# Designing a minibinder against phosphopantetheine adenylyltransferase

The target is phosphopantetheine adenylyltransferase from Spirochaetaceae.

Target sequence: MIKVVFPGSFDPPTKGHLDIIRRCSRIFDSVTVLIAEHPTKKGMFTINERLELLNEMIKDFSNVSVDYYDGLVVKYAEHNEISVIVRGLRNNSDYQYEYELDMANKVASNSIETFFINATPGMVSIKSSLVKELFGYSVDVSSFVTPNVYEAMKRRQ

Starting binder sequence: HKLSKEEKARKGEAAFVRLYNEAKAQGNEDDAEFLKEALKPHLDKLEEQGVPIPDDLREQYREIFS

Structure prediction before any mutation:
């Protein structure tokens, strides 16, 4: 049984996140979608709101769950008997950053592996920061997010 | 502090053009097509509302949708 964690801020969750979650759910025995963020960082959605949005997004996956952790992802993984951290890559700059981060993680734990998964072509541009920028300019971002996330964003206006 | 309706429209258009050009420069043709398809309804809405397209963006739109 291979258990994985997919960490991120998910603020807001996007179709790019859903794509990676779906692909991981077919490959691994269980997937934890982990909101990994300092509680003092101000975001578009509160942690509880993001938990609700993600839980709706993943409701049809039998092997996917959502959680929150204020700490090192490698320590969450160790505590939960998770052997793999999954990171999405969109470009070469992501790879260089993620390689250096993985080296630091190996100092903190030598039992957790990081697997990289490339963004699906056509979804490389879909990032939460972009969605927030476009939404702030009153652009219709319904192509970038799931319907429940889009409705939640509109209600915040 | 807050942008006018016209200023928001211009920034949204400029952001889409920037992202399209970045995708093309990186050879990400599937993302360029996604951005083009996402931009088209936004432009149609602005045209219906009578919001003018700046000349510098009009030339870029001609290239994108050619």
């Amino acid at each position: 049984m291979i258990k994985v964690v997919f960490p991120g801020s998910f603020d807001p969750p996007t179709k790019g996140h859903l794509d990676i979650i779906r692909r991981c759910s077919r490959i691994f025995d269980s997937v934890t979608v982990l909101i990994a963020e300092h509680p003092t960082k101000k975001g578009m959605f509160t942690i509880n709101e993001r938990l609700e949005l993600l839980n709706e997004m993943i409701k049809d996956f039998s092997n996917v769950s959502v959680d929150y952790y204020d700490g090192l992802v490698v320590k969450y993984a160790e505590h939960n008997e998770i052997s793999v951290i999954v990171r999405g890559l969109r470009n070469n700059s992501d790879y260089q950053y993620e390689y250096e981060l993985d080296m630091a993680n190996k100092v903190a734990s030598n039992s957790i592996e990081t697997f990289f998964i490339n963004a699906t072509p056509g979804m490389v541009s879909i990032k939460s920061s972009l969605v927030k920028e476009l939404f702030g300019y009153s652009v219709d971002v319904s192509s970038f997010v799931t319907p429940n996330v889009y409705e939640a964003m509109k209600r915040r206006q | 502090h807050k942008l006018s309706k016209e200023e928001k429209a211009r920034k949204g258009e400029a952001a889409f053009v920037r992202l399209y050009n970045e995708a093309k420069a990186q050879g990400n043709e599937d993302d360029a097509e996604f951005l083009k398809e996402a931009l088209k309804p936004h432009l149609d809405k602005l045209e219906e509302q009578g919001v003018p397209i700046p000349d510098d963006l009009r030339e870029q739109y001609r290239e994108i949708f050619s």

All structures and outcomes here are computed predictions, not measurements.

## F16L

What does F16L do in the binder's first helix?

Result: The change is computed to be favorable, and this variant becomes the best design so far. F16 packs against target L134, V139 and F144, while leucine keeps only the first two. Binder L3 also leaves target Y137. Lost contacts don't explain a gain, but a smaller hydrophobic side chain may fit this greasy patch more comfortably.

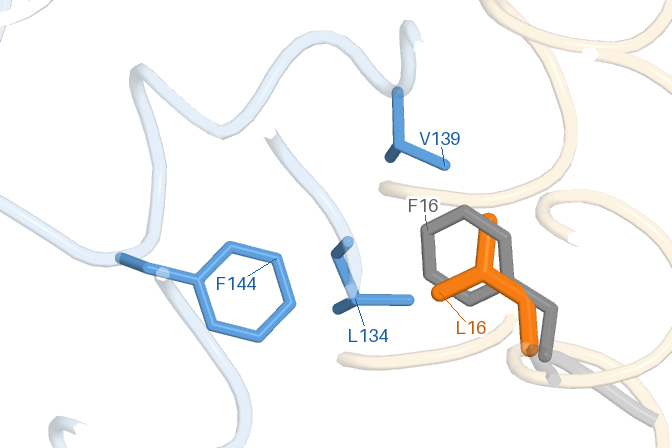
F16L beside target L134, V139 and F144, with the old side chain gray, the new one orange and target residues blue. Dashes in these pictures mark polar contacts in a single prediction; the text counts only contacts that most of the models share.

## L16E

How does the same position respond to L16E?

Result: It is expected to hurt badly, so leucine stays. Glutamate still reaches target V139 but loses L134, and neighboring contacts shuffle, with binder A38 leaving target F144. The likely cost is placing a charge against nonpolar side chains that cannot replace its water.

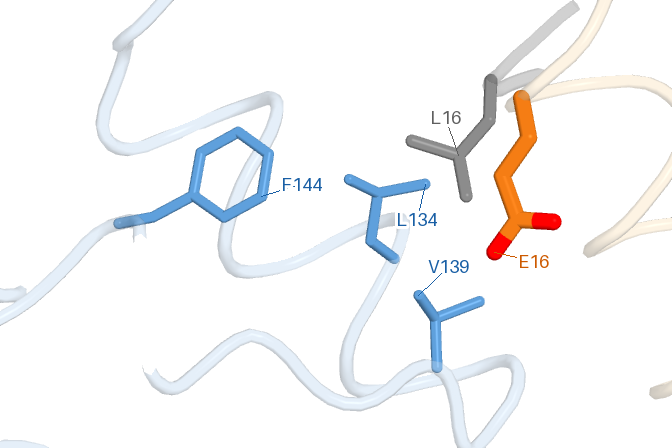
L16E with target L134, V139 and F144.

## K8Q + D31M

What happens with K8Q in helix 1 and D31M in helix 2?

Result: The pair is computed to be strongly unfavorable and is dropped. Q8 keeps lysine's packing on target Y137 and adds hydrogen bonds to S138 and the G136 backbone. D31, however, hydrogen bonds to the target's backbone at G122, V124 and S125, and to the S125 side chain. Methionine merely packs on V124, S125 and I126. Losing that polar network is the likelier cause, though neither change is tested alone.

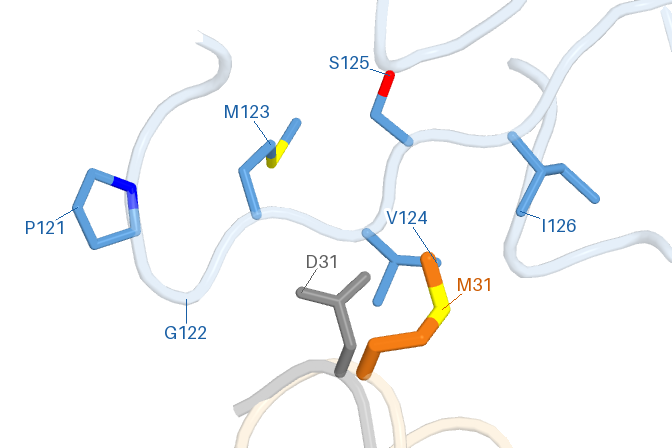
D31M beside the target loop from P121 to I126.

## K11Y

How does K11Y fare in helix 1?

Result: This change is expected to hurt a great deal, and lysine remains. Both side chains pack against target Y137, so the contacts don't explain the loss. Evidently, putting one aromatic ring beside another is no guarantee of a better fit.

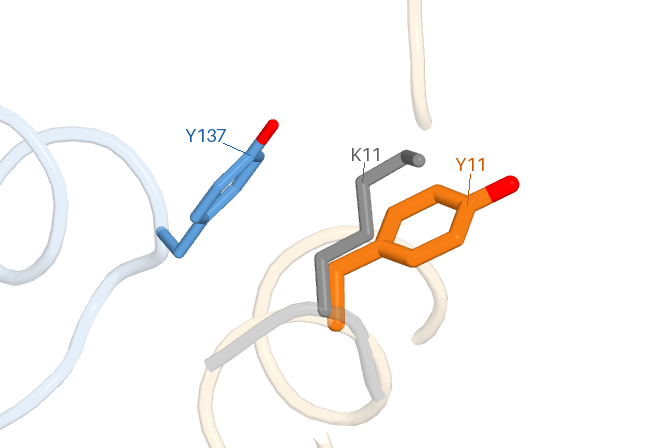
K11Y next to target Y137.

## K11L + L16V + H42T + K45Q

What comes of K11L + L16V in helix 1 with H42T + K45Q in helix 2?

Result: The set is computed to be highly unfavorable and is discarded. The original residues line one stretch of the target: K11 meets Y137, L16 meets L134 and V139, H42 meets V139, and K45 hydrogen bonds to the S138 backbone. The variant cannot be placed reliably, so its contacts are unknown. Shortening several side chains together may leave too little to grip this stretch.

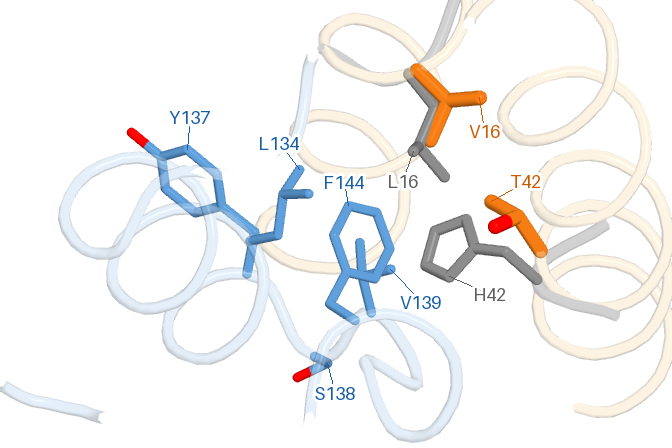
L16V and H42T laid onto the earlier design's pose, near target L134, Y137, S138, V139 and F144.

## K8V + L19F + L35E + A38H

And K8V + L19F in helix 1, joined by L35E + A38H in helix 2?

Result: These changes are expected to hurt severely, and none is kept. Beforehand, the four positions pack on target Y137, L130, S125 and F144, respectively. Afterward, no dependable binding arrangement emerges. A charge at 35 or crowding at 38 could be responsible, but the effects cannot be separated.

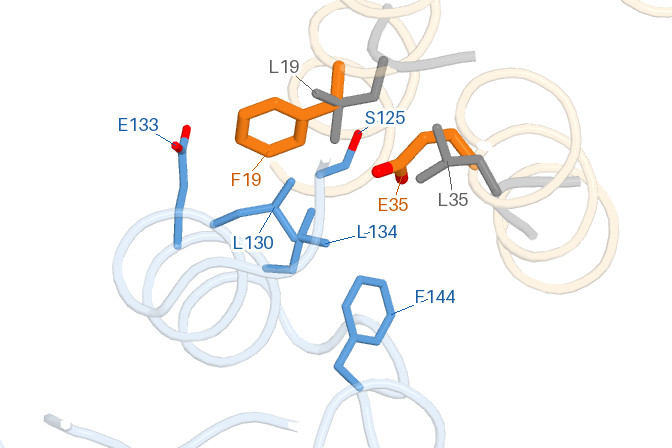
L19F and L35E with target S125, L130, E133, L134 and F144.

## L16A + L35F

What follows from L16A in helix 1 and L35F in helix 2?

Result: The combination is computed to be very unfavorable, so both leucines stay. Alanine loses target V139 and only grazes L134. Position 35 moves from target S125 to L130 and L134, and the binder sits differently. Shifting bulk between the helices seems to reshape the binding face.

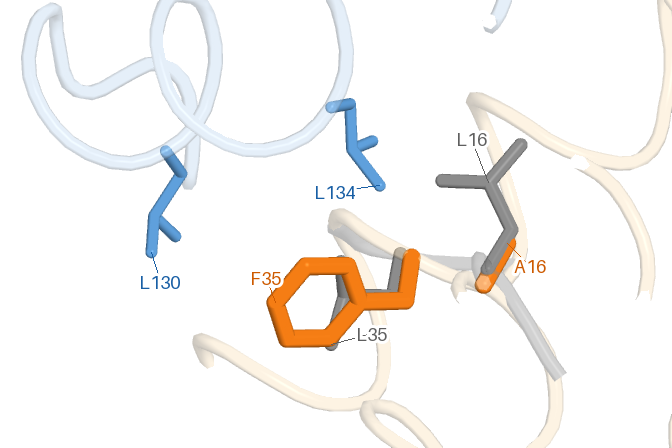
L35F and L16A near target L130 and L134, with the old binder laid onto the new pose.

## A15L + P41K

What is the effect of A15L in helix 1 with P41K in helix 2?

Result: Together they are expected to help, and both enter the best design so far. Where alanine only brushes target L134, leucine packs against L130, E133 and L134. Proline has no lasting target contact, whereas K41 lies against target D140 and hydrogen bonds to S142. Fuller packing, a positive charge near an acid and removal of a helix-straining proline could all contribute.

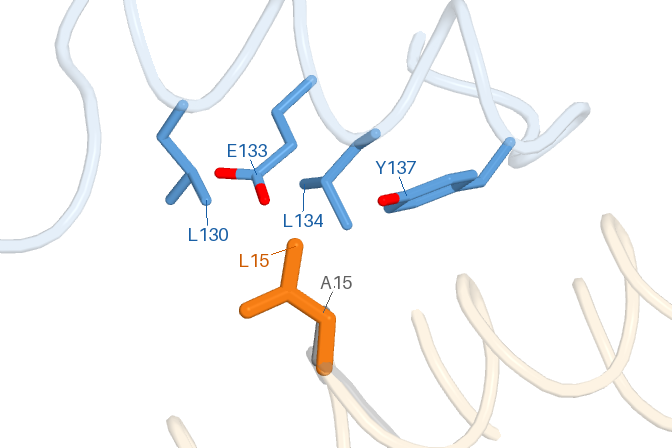
A15L with target L130, E133, L134 and Y137.

## L19A + K45Q

How do L19A in helix 1 and K45Q in helix 2 compare?

Result: The pair is computed to be about neutral and is not adopted. Alanine gives up leucine's contact with target L130. Q45 hydrogen bonds to target D140, which lysine scarcely reaches, and binder L15, D31 and L35 gain some packing. Either the gains offset the loss or neither position matters much here.

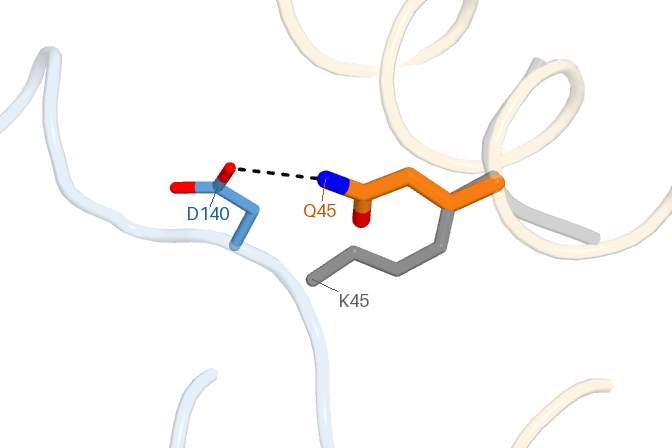
K45Q beside target D140.

## D30E + D31V + F34I + K41R

What does helix 2 make of D30E + D31V + F34I + K41R?

Result: A large unfavorable effect is computed, and the variant is set aside. E30 trades packing on target P121 for a hydrogen bond to the G122 backbone. R41 forms a salt bridge with target D140 and hydrogen bonds to S143 instead of S142. But V31 loses all of aspartate's hydrogen bonds, and I34 touches target V124 in place of I126, S143 and F144. Those losses probably outweigh the new polar contacts.

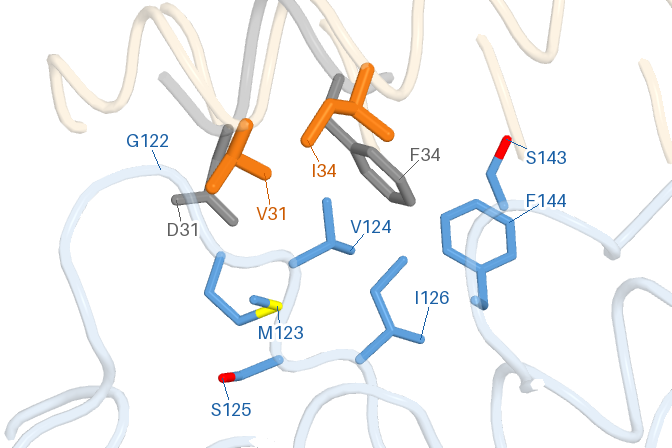
D31V and F34I with target G122 to I126, S143 and F144.

## L15A + L16F

What if L15A + L16F restores two starting residues in helix 1?

Result: The reversal is expected to hurt greatly, and the leucines are retained. A15 loses target L130 and E133 and hardly meets L134, while F16 regains target F144. Binder K41 is still present, so it cannot sustain the earlier gains by itself.

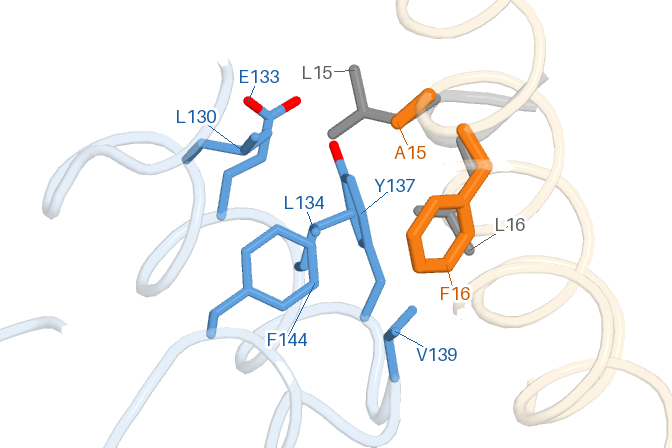
L16F and L15A with target L130, E133, L134, Y137, V139 and F144.

## L15T + V17I + L19H + H42F

How do L15T + V17I + L19H in helix 1 work with H42F in helix 2?

Result: The set is computed to be favorable, and all four changes join the best design so far. T15 gives up target L130 but still packs on E133 and L134, adding a hydrogen bond to E133. H19 keeps the contact with target L130, F42 keeps target V139, and position 17 has no stable target contact either way. Binder R18 gains a salt bridge to E133 and L3 regains target Y137, while K41 loses its bond to target S142. Polar partners for E133 and a greasier ring against V139 are plausible benefits, but no single change can be credited.

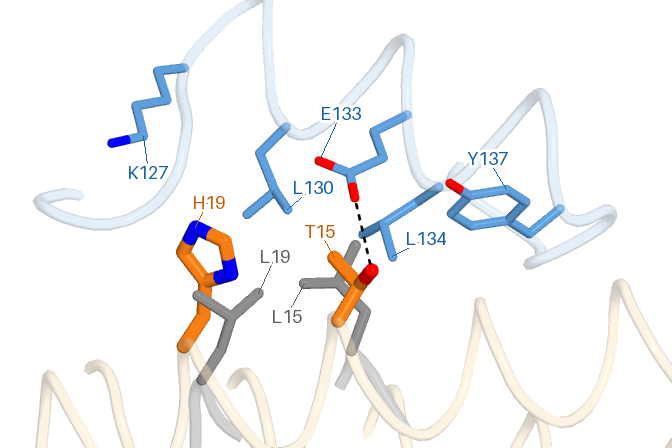
L15T and L19H with target K127, L130, E133, L134 and Y137.

## G12Q + R18Q + F34M + L35I

What about G12Q + R18Q in helix 1 plus F34M + L35I in helix 2?

Result: They are expected to hurt heavily and are not carried forward. Originally, G12 skims target L134, Y137 and V139, R18 pairs with E133, F34 covers I126, S143 and F144, and L35 rests on S125. The variant's position on the target is too uncertain to assign contacts. Crowding at the glycine and loss of the ring at 34 are both possible causes.

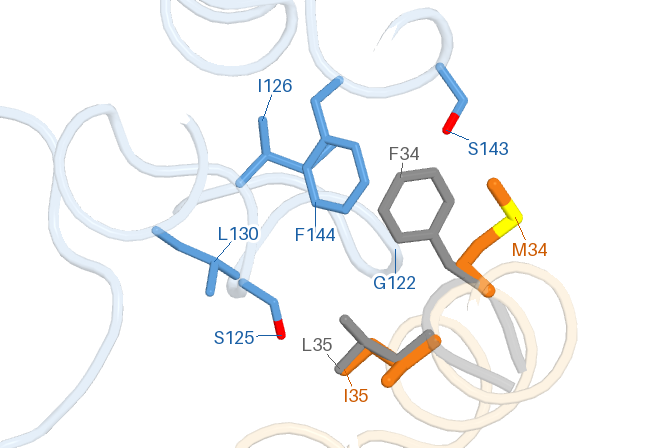
F34M and L35I laid onto the earlier design's pose, near target G122, S125, I126, L130, S143 and F144.

## K8H + L35I

Where does K8H in helix 1 with L35I in helix 2 lead?

Result: This pair is computed to be unfavorable, so the best design so far stands. Lysine packs on target Y137, but histidine only brushes it and G136, and binder L3 loses Y137 too. I35 meets target S125 as leucine does. Thinner coverage of Y137 may be the cost, although isoleucine is also less suited to helices.

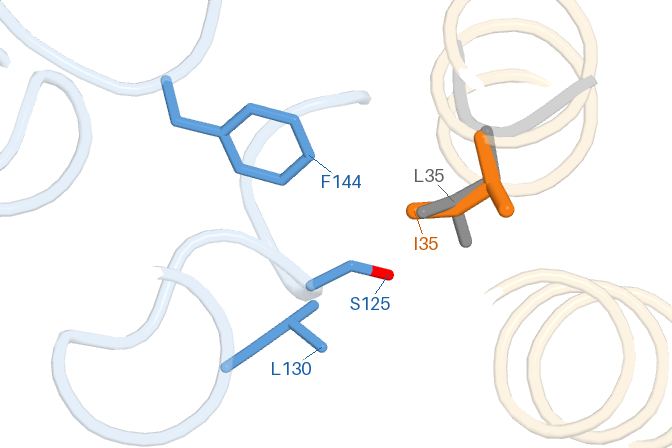
L35I with target S125, L130 and F144.

## L3I + K11Y + L16I + K45S

What results from L3I in the opening loop, K11Y + L16I in helix 1 and K45S in helix 2?

Result: The changes are expected to hurt and are left out. I3 slips away from target Y137, and the short S45 loses lysine's hydrogen bond to the target S138 backbone. Y11 and I16 keep their predecessors' partners, target Y137 and the L134 and V139 pair. The lost contacts may matter, but K11Y is already unfavorable alone in an earlier design.

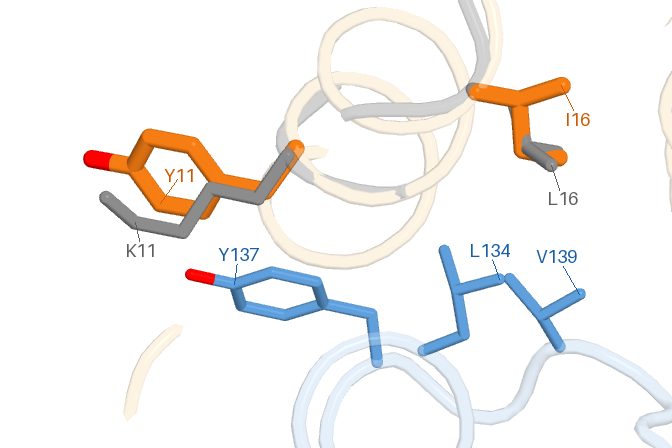
L16I and K11Y with target L134, Y137 and V139.

## A38S

What does A38S do in helix 2?

Result: It is computed to make little difference, and alanine stays. Alanine packs on target F144, while serine lightly touches S143 and F144 without a hydrogen bond. Either small side chain appears to fit.

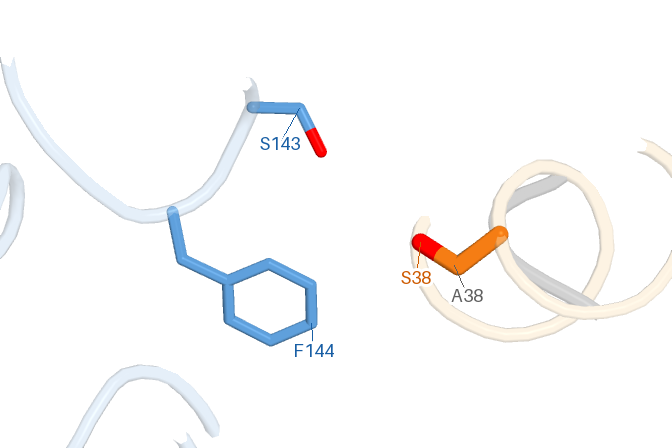
A38S beside target S143 and F144.

## N28L + F42W

How does N28L, in the loop between the helices, combine with F42W in helix 2?

Result: The outcome is computed to be unfavorable, and neither change is kept. L28 packs on target V124, which asparagine only grazes, and W42 adds target S138 to V139. Binder L35 and K41 also gain contacts, but L16 loses target V139. The larger ring may disturb that central packing, though N28L could share the blame.

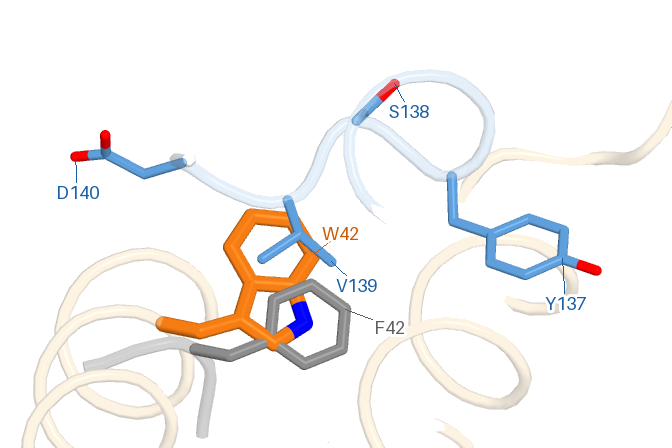
F42W with target Y137, S138, V139 and D140.

## R18N

What is the consequence of R18N in helix 1?

Result: The change is expected to neither help nor hurt appreciably, so arginine remains. Its salt bridge to target E133 disappears, and asparagine finds no regular partner. The bridge seems to add little, perhaps because water competes for both charges.

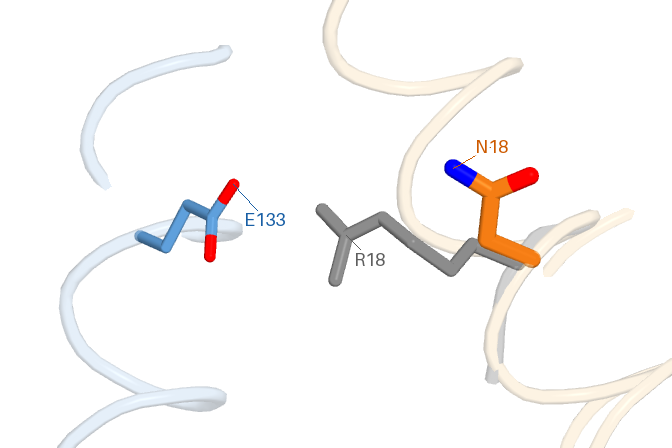
R18N and target E133.

## L3Y + K8N + K11W + L16V

How does L3Y in the opening loop fare with K8N + K11W + L16V in helix 1?

Result: This variant is expected to hurt substantially and is dropped. Of the three binder residues packed around target Y137, Y3 loses contact, N8 hardly reaches it and only W11 stays against it. V16 keeps target L134 but loses V139, and binder T15 loses its hydrogen bond to target E133. Loosening along much of helix 1 is a likely explanation.

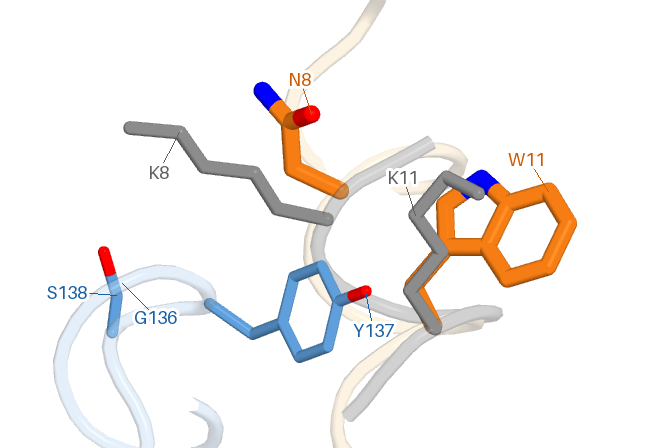
K8N and K11W with target G136, Y137 and S138.

## The best design overall

The best design carries A15T + F16L + V17I + L19H + P41K + H42F. It is computed to be far more favorable than the start, with a confidently predicted interface.

Final binder sequence: HKLSKEEKARKGEATLIRHYNEAKAQGNEDDAEFLKEALKKFLDKLEEQGVPIPDDLREQYREIFS

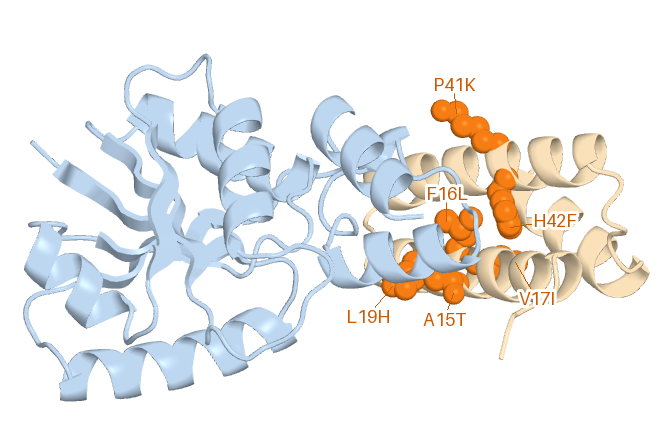
The whole final complex, with the target pale blue, the binder pale orange and side chains that differ from the start as orange spheres.

## What this target wants from a binder

The predictions favor a medium hydrophobic side chain at binder position 16, against target L134 and V139. Leucine outperforms phenylalanine, and glutamate is strongly disfavored. Next door, the better designs have leucine or threonine at 15, reaching target E133 and L134. On helix 2, they have lysine at 41, and the best has phenylalanine at 42 against target V139, though these changes arrive only in combinations.

The predictions also favor keeping binder D31, which hydrogen bonds to the target's G122 to S125 loop, and F34, which covers target I126, S143 and F144. Binder L35 rests on target S125, and K8 and K11 join L3 around target Y137. Every variant altering these positions fares worse, although only K11Y is tested alone.

There appears to be more freedom at binder 18, 19 and 45, and position 38 accepts alanine or serine. The predictions argue against a negative charge in the hydrophobic patch and, less directly, against nonpolar replacements for D31 and bulkier rings at 11 or 42. Extra contacts alone do not ensure stronger predicted binding.